# Nanobody design against a TonB C-terminal domain-containing protein

The starting design was a 118-residue nanobody (VHH) that met its target, a TonB C-terminal domain-containing protein from a Gemmatimonadales bacterium, with both its CDRs and its framework. All structures and effects described here were computed, not measured.

Target: MGPGSGRGAGEGGAIRPPELRDLAFPFDNPPKELRGASLDVTFWVRMDGRVERYRVQPQITDRGYARKFDEVIRAFRFTPARAPDGSRIAGTTTVTFTLPGKRSS

Starting nanobody: QVQLQESGGGLVQPGGSLRLSCIASGRTSSIYIMGWFRQVPGKERTFVSGITWRGGAAYYVNSVKGRFTISRDRAKNTVYLQMNSLKPEDTAVYYCAAKTTEDSDAYWGQGTQVTVSS

Folding the sequences together gives this model.
């Protein structure tokens, strides 16, 4: 409960992209070629906040990791994109994973 | 069963830096991910960054990529957010979050205010 009841809190005139709604569980054990890599994952997010599809750059070529990554990524949930008038629409957003490069304690 | 306490917020000029800390206590052995969200009054709390507890895989919302770095110290049950090149639009209450293998809902701290203004 807050005393502030912000109305029209957006800047107006711009589409607001989807944002991650909760902590998501990224996949921890990358193959050797992806250690230390930054993966840019673009999500196409439905109006209900679910992932419709995604694109990852650079591509994941290890098939086992790619399959596990796919399972995790499709479980992500977002707030929907918002039109300038505040209504919910489908939209896109990009999240960057920085994968571990080496062990540290 | 998990309590989270943030610290490190404050007032800083644009271009400045702050380091947020969040210490977890209670039943912390099942924590598998921690992260940071932020909230401006009147808006939904939004994701900033997350890190897996054991593997250290980090991820970021695009607007902070290259400026913020998340890290963790498992021995201290602490997650950090190093915030560099701060902008007025980074002004918000920053909340620490954690998830455990035993609960579907995240645990949240009480928040720490970050204000970026000239």
């Amino acid at each position: 409960m807050g005393p502030g009841s912000g109305r029209g809190a957006g800047e107006g005139g711009a589409i607001r992209p989807p944002e991650l709604r909760d902590l998501a569980f990224p996949f921890d054990n990358p193959p050797k070629e992806l250690r230390g890599a930054s993966l840019d994952v673009t999500f196409w997010v439905r109006m209900d906040g679910r992932v419709e599809r995604y694109r990852v750059q650079p591509q994941i070529t290890d098939r086992g990791y790619a399959r596990k990554f796919d399972e995790v990524i499709r479980a992500f949930r977002f707030t929907p994109a918002r039109a300038p008038d505040g209504s919910r629409i489908a939209g896109t957003t990009t999240v960057t994973f920085t994968l571990p490069g080496k062990r540290s304690s | 069963q998990v309590q989270l306490q943030e610290s490190g917020g404050g007032l800083v000029q644009p271009g400045g830096s702050l380091r947020l800390s969040c210490i977890a206590s209670g039943r912390t052995s099942s924590i598998y991910i921690m992260g940071w969200f932020r909230q401006v009054p009147g808006k939904e709390r939004t994701f900033v960054s997350g890190i897996t507890w054991r593997g250290g895989a980090a991820y970021y919302v695009n607007s902070v990529k290259g400026r913020f770095t998340i890290s963790r110290d498992r021995a201290k049950n602490t997650v950090y957010l190093q915030m560099n090149s701060l902008k007025p639009e980074d002004t918000a209450v920053y909340y620490c979050a954690a998830k455990t293998t035993e609960d579907s809902d995240a645990y949240w701290g009480q928040g720490t205010q970050v204000t970026v203004s000239s």

Numbering is sequential along each chain, not by an antibody scheme. Nanobody A58 and Y60 made backbone hydrogen bonds with target strand residues T98 and T96. Between them, Y59 lay against target P26, V95 and F97 and hydrogen-bonded to the backbone of target A24. Nanobody I33, F37, A97 and K99 surrounded target loop residue L23, while K65 and K99 formed salt bridges with target D40 and D22, respectively.

Each round mutated the best design so far, called the template, and was compared with it. Mutations always refer to the nanobody.

## Round 1: Y32G, G55Q, G56Q

Together, these mutations left predicted binding about the same. Removing the CDR1 ring at 32 nearly abolished its contact with target F25, which nanobody I33 picked up. In CDR2, Q55 rested against target D28 and P100 in place of the glycine's backbone hydrogen bond to D28, and position 56 stayed marginal. Gains and losses may have cancelled, and the template was unchanged.

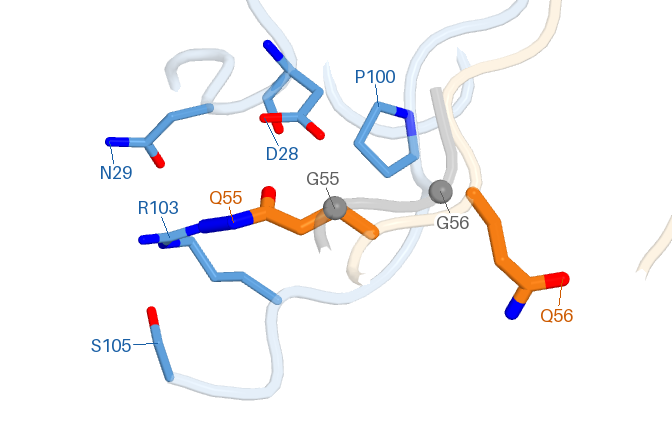
G55Q and G56Q near target D28 and P100, with old side chains in gray, new ones in orange and target residues in blue. Here and below, any dashes link polar atoms that lie close in one sampled model; the discussion ignores those that don't recur across predictions.

## Round 2: A57R

A57R was predicted to impair binding severely. The CDR2 alanine had sat against target P100, whereas the arginine variant could not be placed reliably. A long, charged side chain may not fit so close to the target.

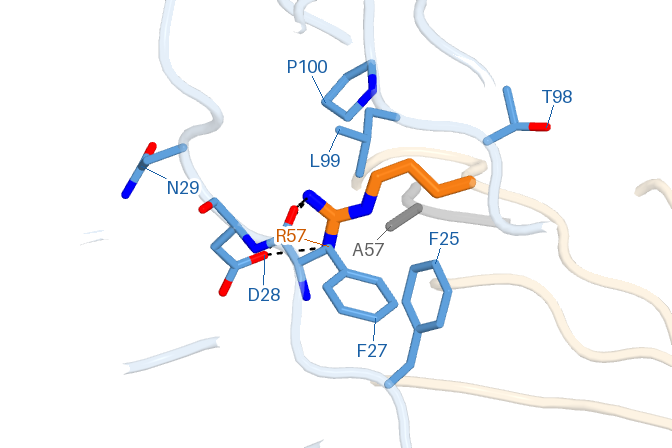
A57R beside target F25, D28 and P100.

## Round 3: G35S

With G35S, the nanobody was predicted to bind far worse. This CDR1 glycine had only grazed target L23, and the variant had no dependable binding geometry. A polar group may be unwelcome beside the leucine, but the contacts did not explain so large an effect.

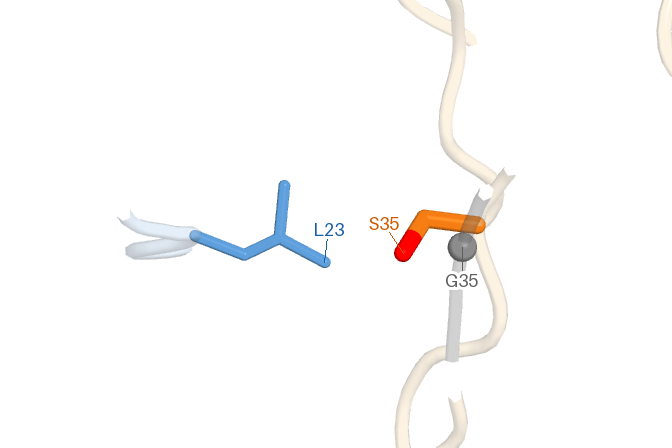
G35S and target L23.

## Round 4: Y59L

Y59L was predicted to improve binding and became the template. The CDR2 leucine gave up the tyrosine's hydrogen bond to target A24 and its contact with P26, but kept target V95 and F97 and added F25. Nanobody I33 and A57 also gained contact with target F25 as Y32 lost it, and nanobody F47 reached target L23. A compact, nonpolar side chain probably let these hydrophobic surfaces fit together more closely.

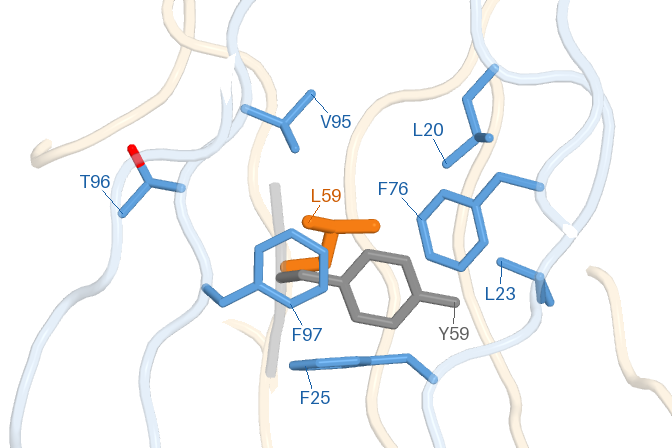
Y59L among target F25, V95 and F97.

## Round 5: I33S, A57S, L59Y

This combination was predicted to bind worse. Serine at CDR1 position 33 kept target F25 but lost L23 and A24, and S57 kept target P100 but lost F25. The restored tyrosine missed target V95, and nanobody F47 left target L23. Thinner hydrophobic packing was a plausible cause, though no single mutation could be blamed.

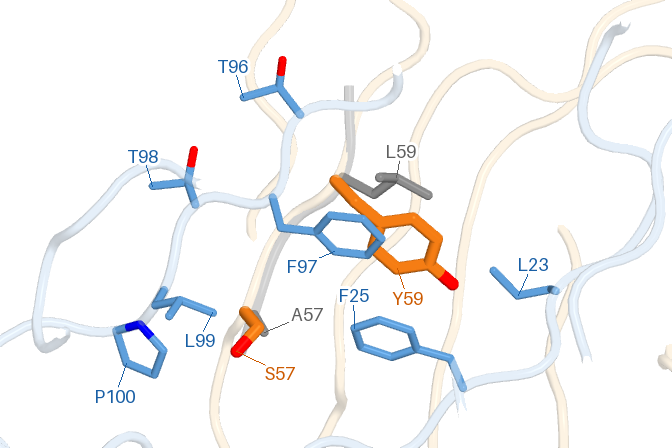
L59Y and A57S near target F25, F97 and P100.

## Round 6: T52V

Predicted binding was essentially unchanged by T52V, so threonine stayed. In the template, this CDR2 residue touched target F25, while the similarly sized valine touched P26 and D28. The hydroxyl appeared dispensable in this setting.

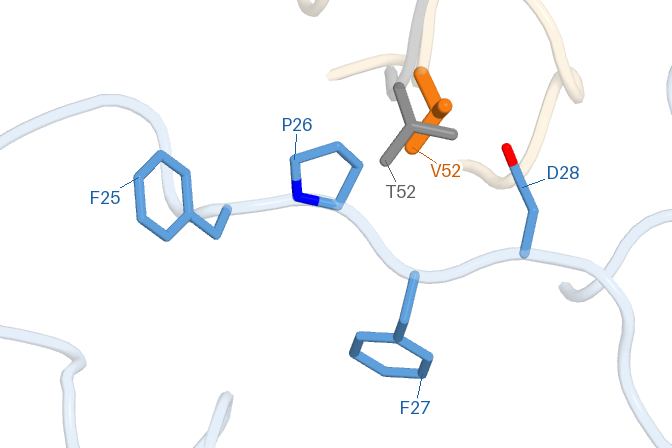
T52V beside target F25, P26 and D28.

## Round 7: G35D, R54L

The pair was predicted to impair binding. D35 pressed against target L23, which nanobody F37 no longer contacted, while nanobody L59 gained target F76. CDR2 position 54 only brushed target D28 with either side chain. A carboxylate against leucine could be costly, consistent with a dislike of polarity at 35. However, the loss was smaller than with serine alone, so bulk was not a sufficient explanation.

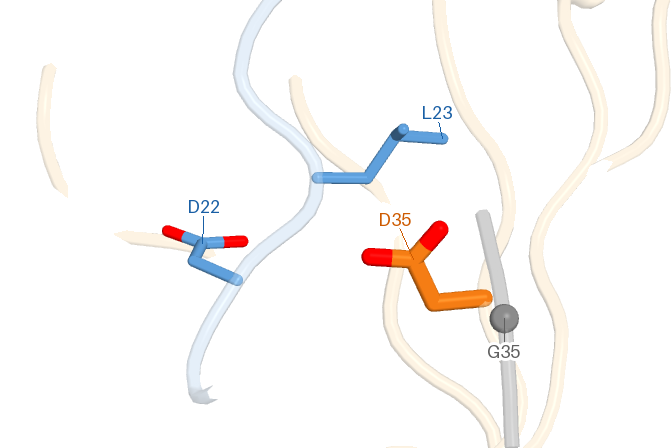
G35D next to target D22 and L23.

## Round 8: Y32R, A58P

Predicted binding was far worse with these mutations, and the complex could not be modelled with confidence. Y32 had no stable target contact in the template, but A58 made a backbone hydrogen bond with target T98. Proline lacks an amide hydrogen and restricts the backbone, so it may have disrupted strand pairing, although the arginine's contribution was not separated.

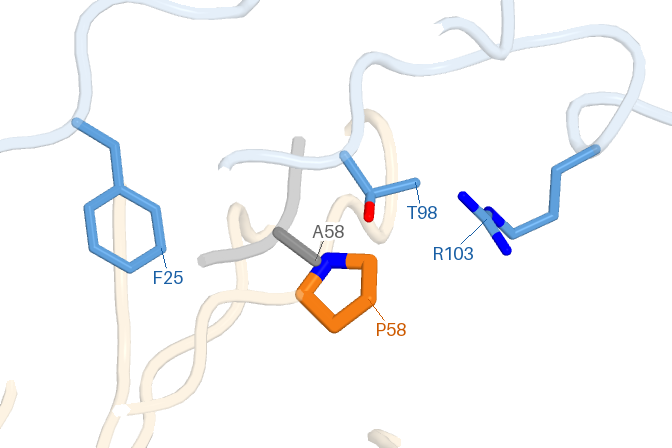
A58P near target F25, T98 and R103.

## Round 9: L59K

L59K was predicted to bind worse. Lysine retained the leucine's contacts with target F25, V95 and F97 and added a hydrogen bond to the target A24 backbone. Nanobody E44 also gained a salt bridge with target R21. These additions presumably did not repay the cost of placing a charge in a hydrophobic patch. As with tyrosine, the bond to A24 brought no net advantage over leucine.

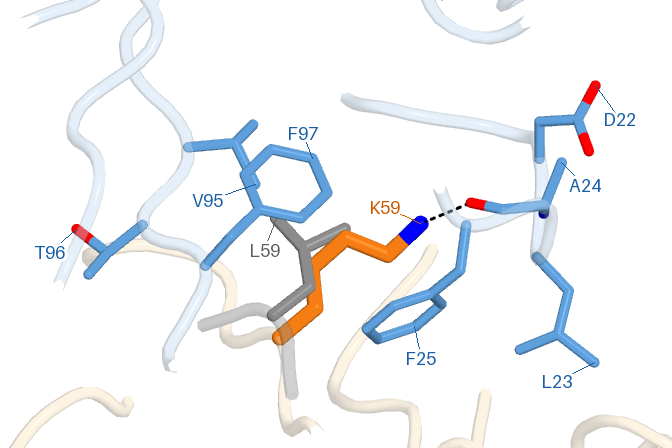
L59K with target A24, F25, V95 and F97.

## Round 10: G50K, R54Q

These CDR2 mutations were predicted to impair binding greatly. G50 and R54 had been in only glancing contact with target L23 and D28, respectively, and the variant yielded no trustworthy arrangement. Lysine may have crowded the space beside L23, but it was not tested alone.

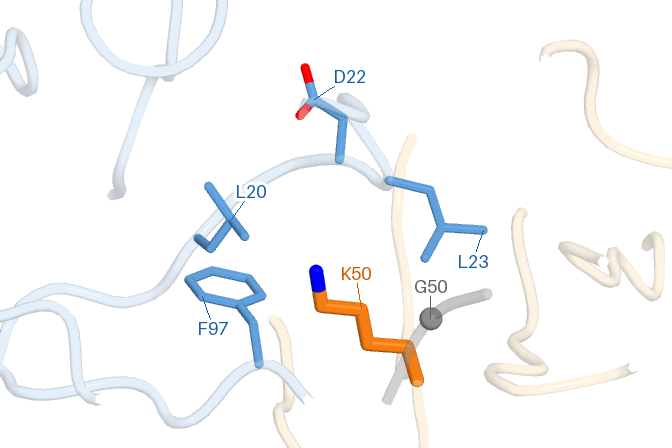
G50K near target L20, L23 and F97.

## Round 11: R54E, K99L

The double mutant was predicted to bind worse. Leucine at CDR3 position 99 touched target L23 just as lysine had, position 54 remained peripheral to target D28, and nanobody A57 lost target F25. Both mutations removed positive charge near acidic target residues, D22 and D28, which may have mattered even though neither position formed a salt bridge in this template.

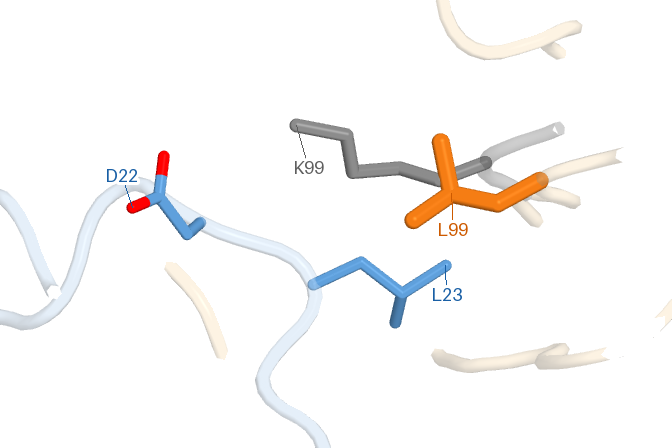
K99L beside target D22 and L23.

## Round 12: L59Y, D105S

Together, these were predicted to impair binding. Tyrosine regained its hydrogen bond to target A24 and touched L20, P26, V95 and F97, but not F25. Nanobody F47 lost target L23 and A57 lost target F25, undoing gains from round 4. CDR3 position 105 made no lasting contact in either form, so the tyrosine was the likelier cause.

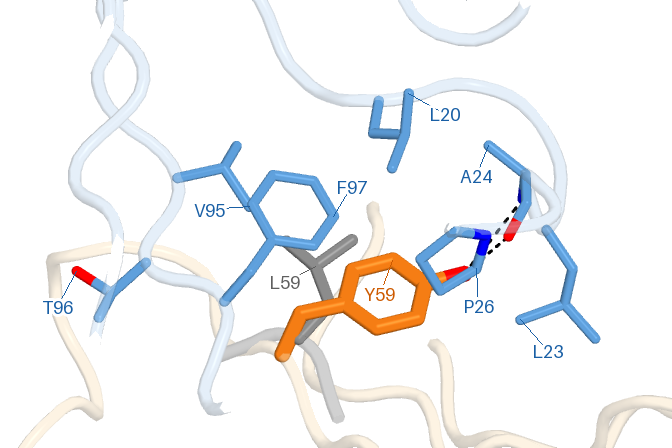
L59Y among target L20, A24, P26, V95 and F97.

## Round 13: Y32F, A106L

This pair was predicted to improve binding, and both mutations entered the template. In CDR3, L106 reached target L23, where alanine had made no consistent contact. Nanobody K99 shifted from touching target L23 to a salt bridge with D22. Position 32 stayed off the interface. Added nonpolar cover for L23 and the restored charge pair offered a reasonable explanation, though neither mutation was isolated.

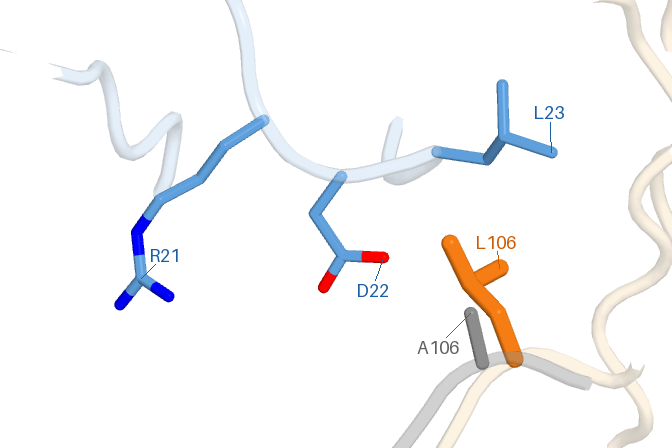
A106L near target R21, D22 and L23.

## Round 14: I33P, D103S, D105S

These mutations made no clear difference to predicted binding and were not retained. In this template I33 contacted target L23, and proline extended that contact to F25. CDR3 positions 103 and 105 had no persistent target contacts as aspartate or serine.

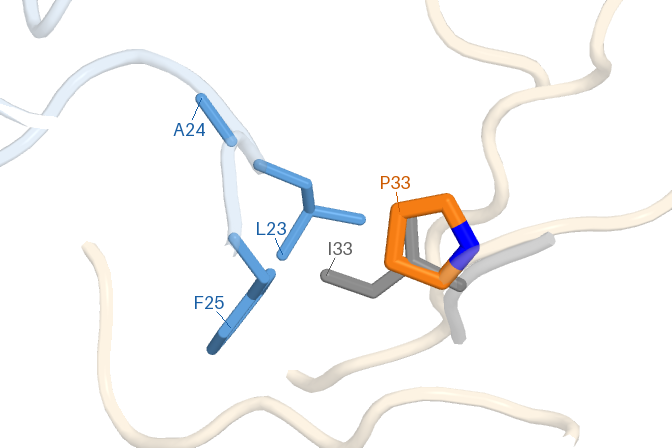
I33P alongside target L23, A24 and F25.

## Round 15: F32M, I33P, D105S

With this set, the nanobody was predicted to bind better, and all three mutations were carried forward. P33 again spanned target L23 and F25, while positions 32 and 105 remained without stable contacts. The design differed from that of round 14 only in having M32 and keeping D103. Neither engaged the target, so the contacts did not explain the different outcome, and proline alone could not be credited.

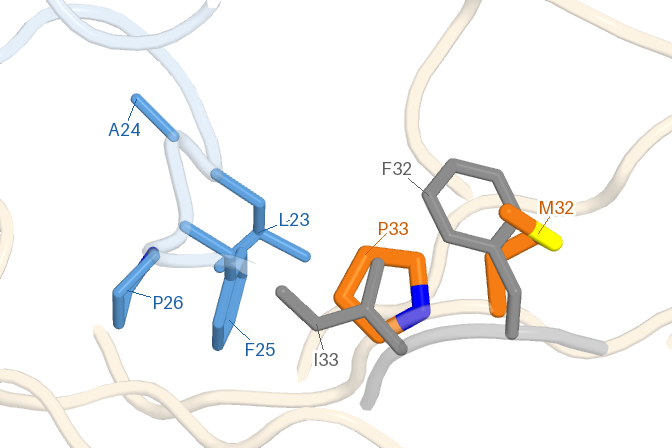
I33P and F32M near target L23, F25 and P26.

## Round 16: P33Q, A58L, A97V

The triple mutant was predicted to bind far worse, despite maintaining its contacts. Q33 still touched target L23 and F25. L58 kept the backbone hydrogen bond with target T98 and also leaned against that residue, and V97 in CDR3 turned a faint contact with target L23 into a fuller one. Crowding, or a polar amide against hydrophobic residues, might have been responsible, but the contacts did not settle it.

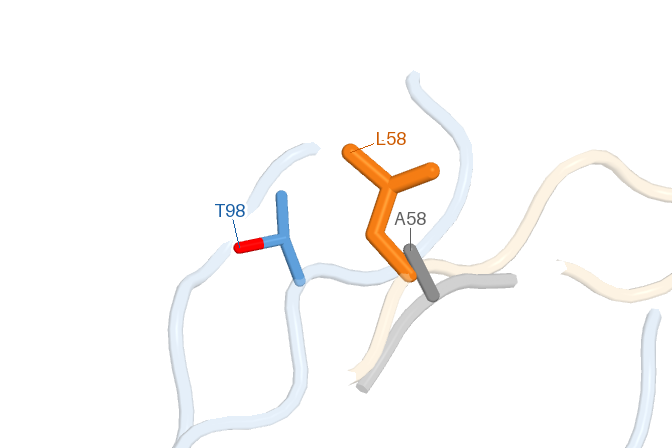
A58L and target T98.

## The final design

The best design came from round 15 and carried Y32M, I33P, Y59L, D105S and A106L relative to the start. It was predicted to bind far better than the starting nanobody, with moderate confidence in the modelled interface.

Final nanobody: QVQLQESGGGLVQPGGSLRLSCIASGRTSSIMPMGWFRQVPGKERTFVSGITWRGGAALYVNSVKGRFTISRDRAKNTVYLQMNSLKPEDTAVYYCAAKTTEDSSLYWGQGTQVTVSS

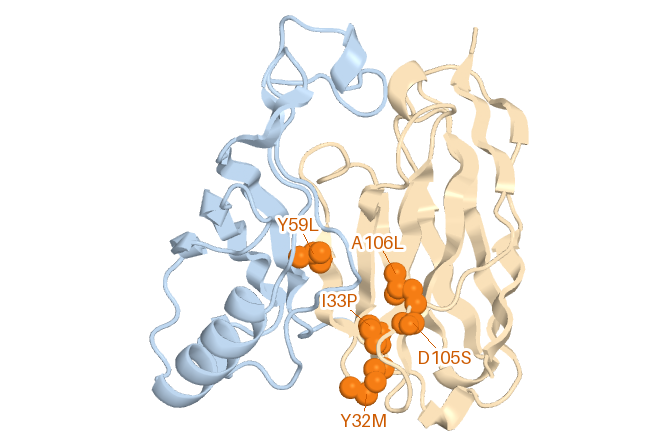
The whole final complex, with the target in pale blue, the nanobody in pale orange and side chains that differ from the start as orange spheres.

## What this target wants from a binder

The predictions favored nonpolar packing on either side of the interface. Against target V95 and F97, leucine at nanobody position 59 outperformed tyrosine and lysine, the clearest single preference. Around target L23, the final design used P33, F37, F47 and L106, with P33 also covering target F25.

The favored designs preserved backbone pairing of nanobody A58 and Y60 with target T98 and T96. The final model also had salt bridges from nanobody K65 to target D40 and from K99 to target D22, plus hydrogen bonds from T52 and G55 to target D28, although positions 52 and 55 tolerated change.

The predictions argued for keeping nanobody G35 and A57, and more tentatively G50 and A58, which were changed only in combinations. They disfavored polar or charged groups at 35, arginine at 57, and trading hydrophobic fit at 59 for a hydrogen bond.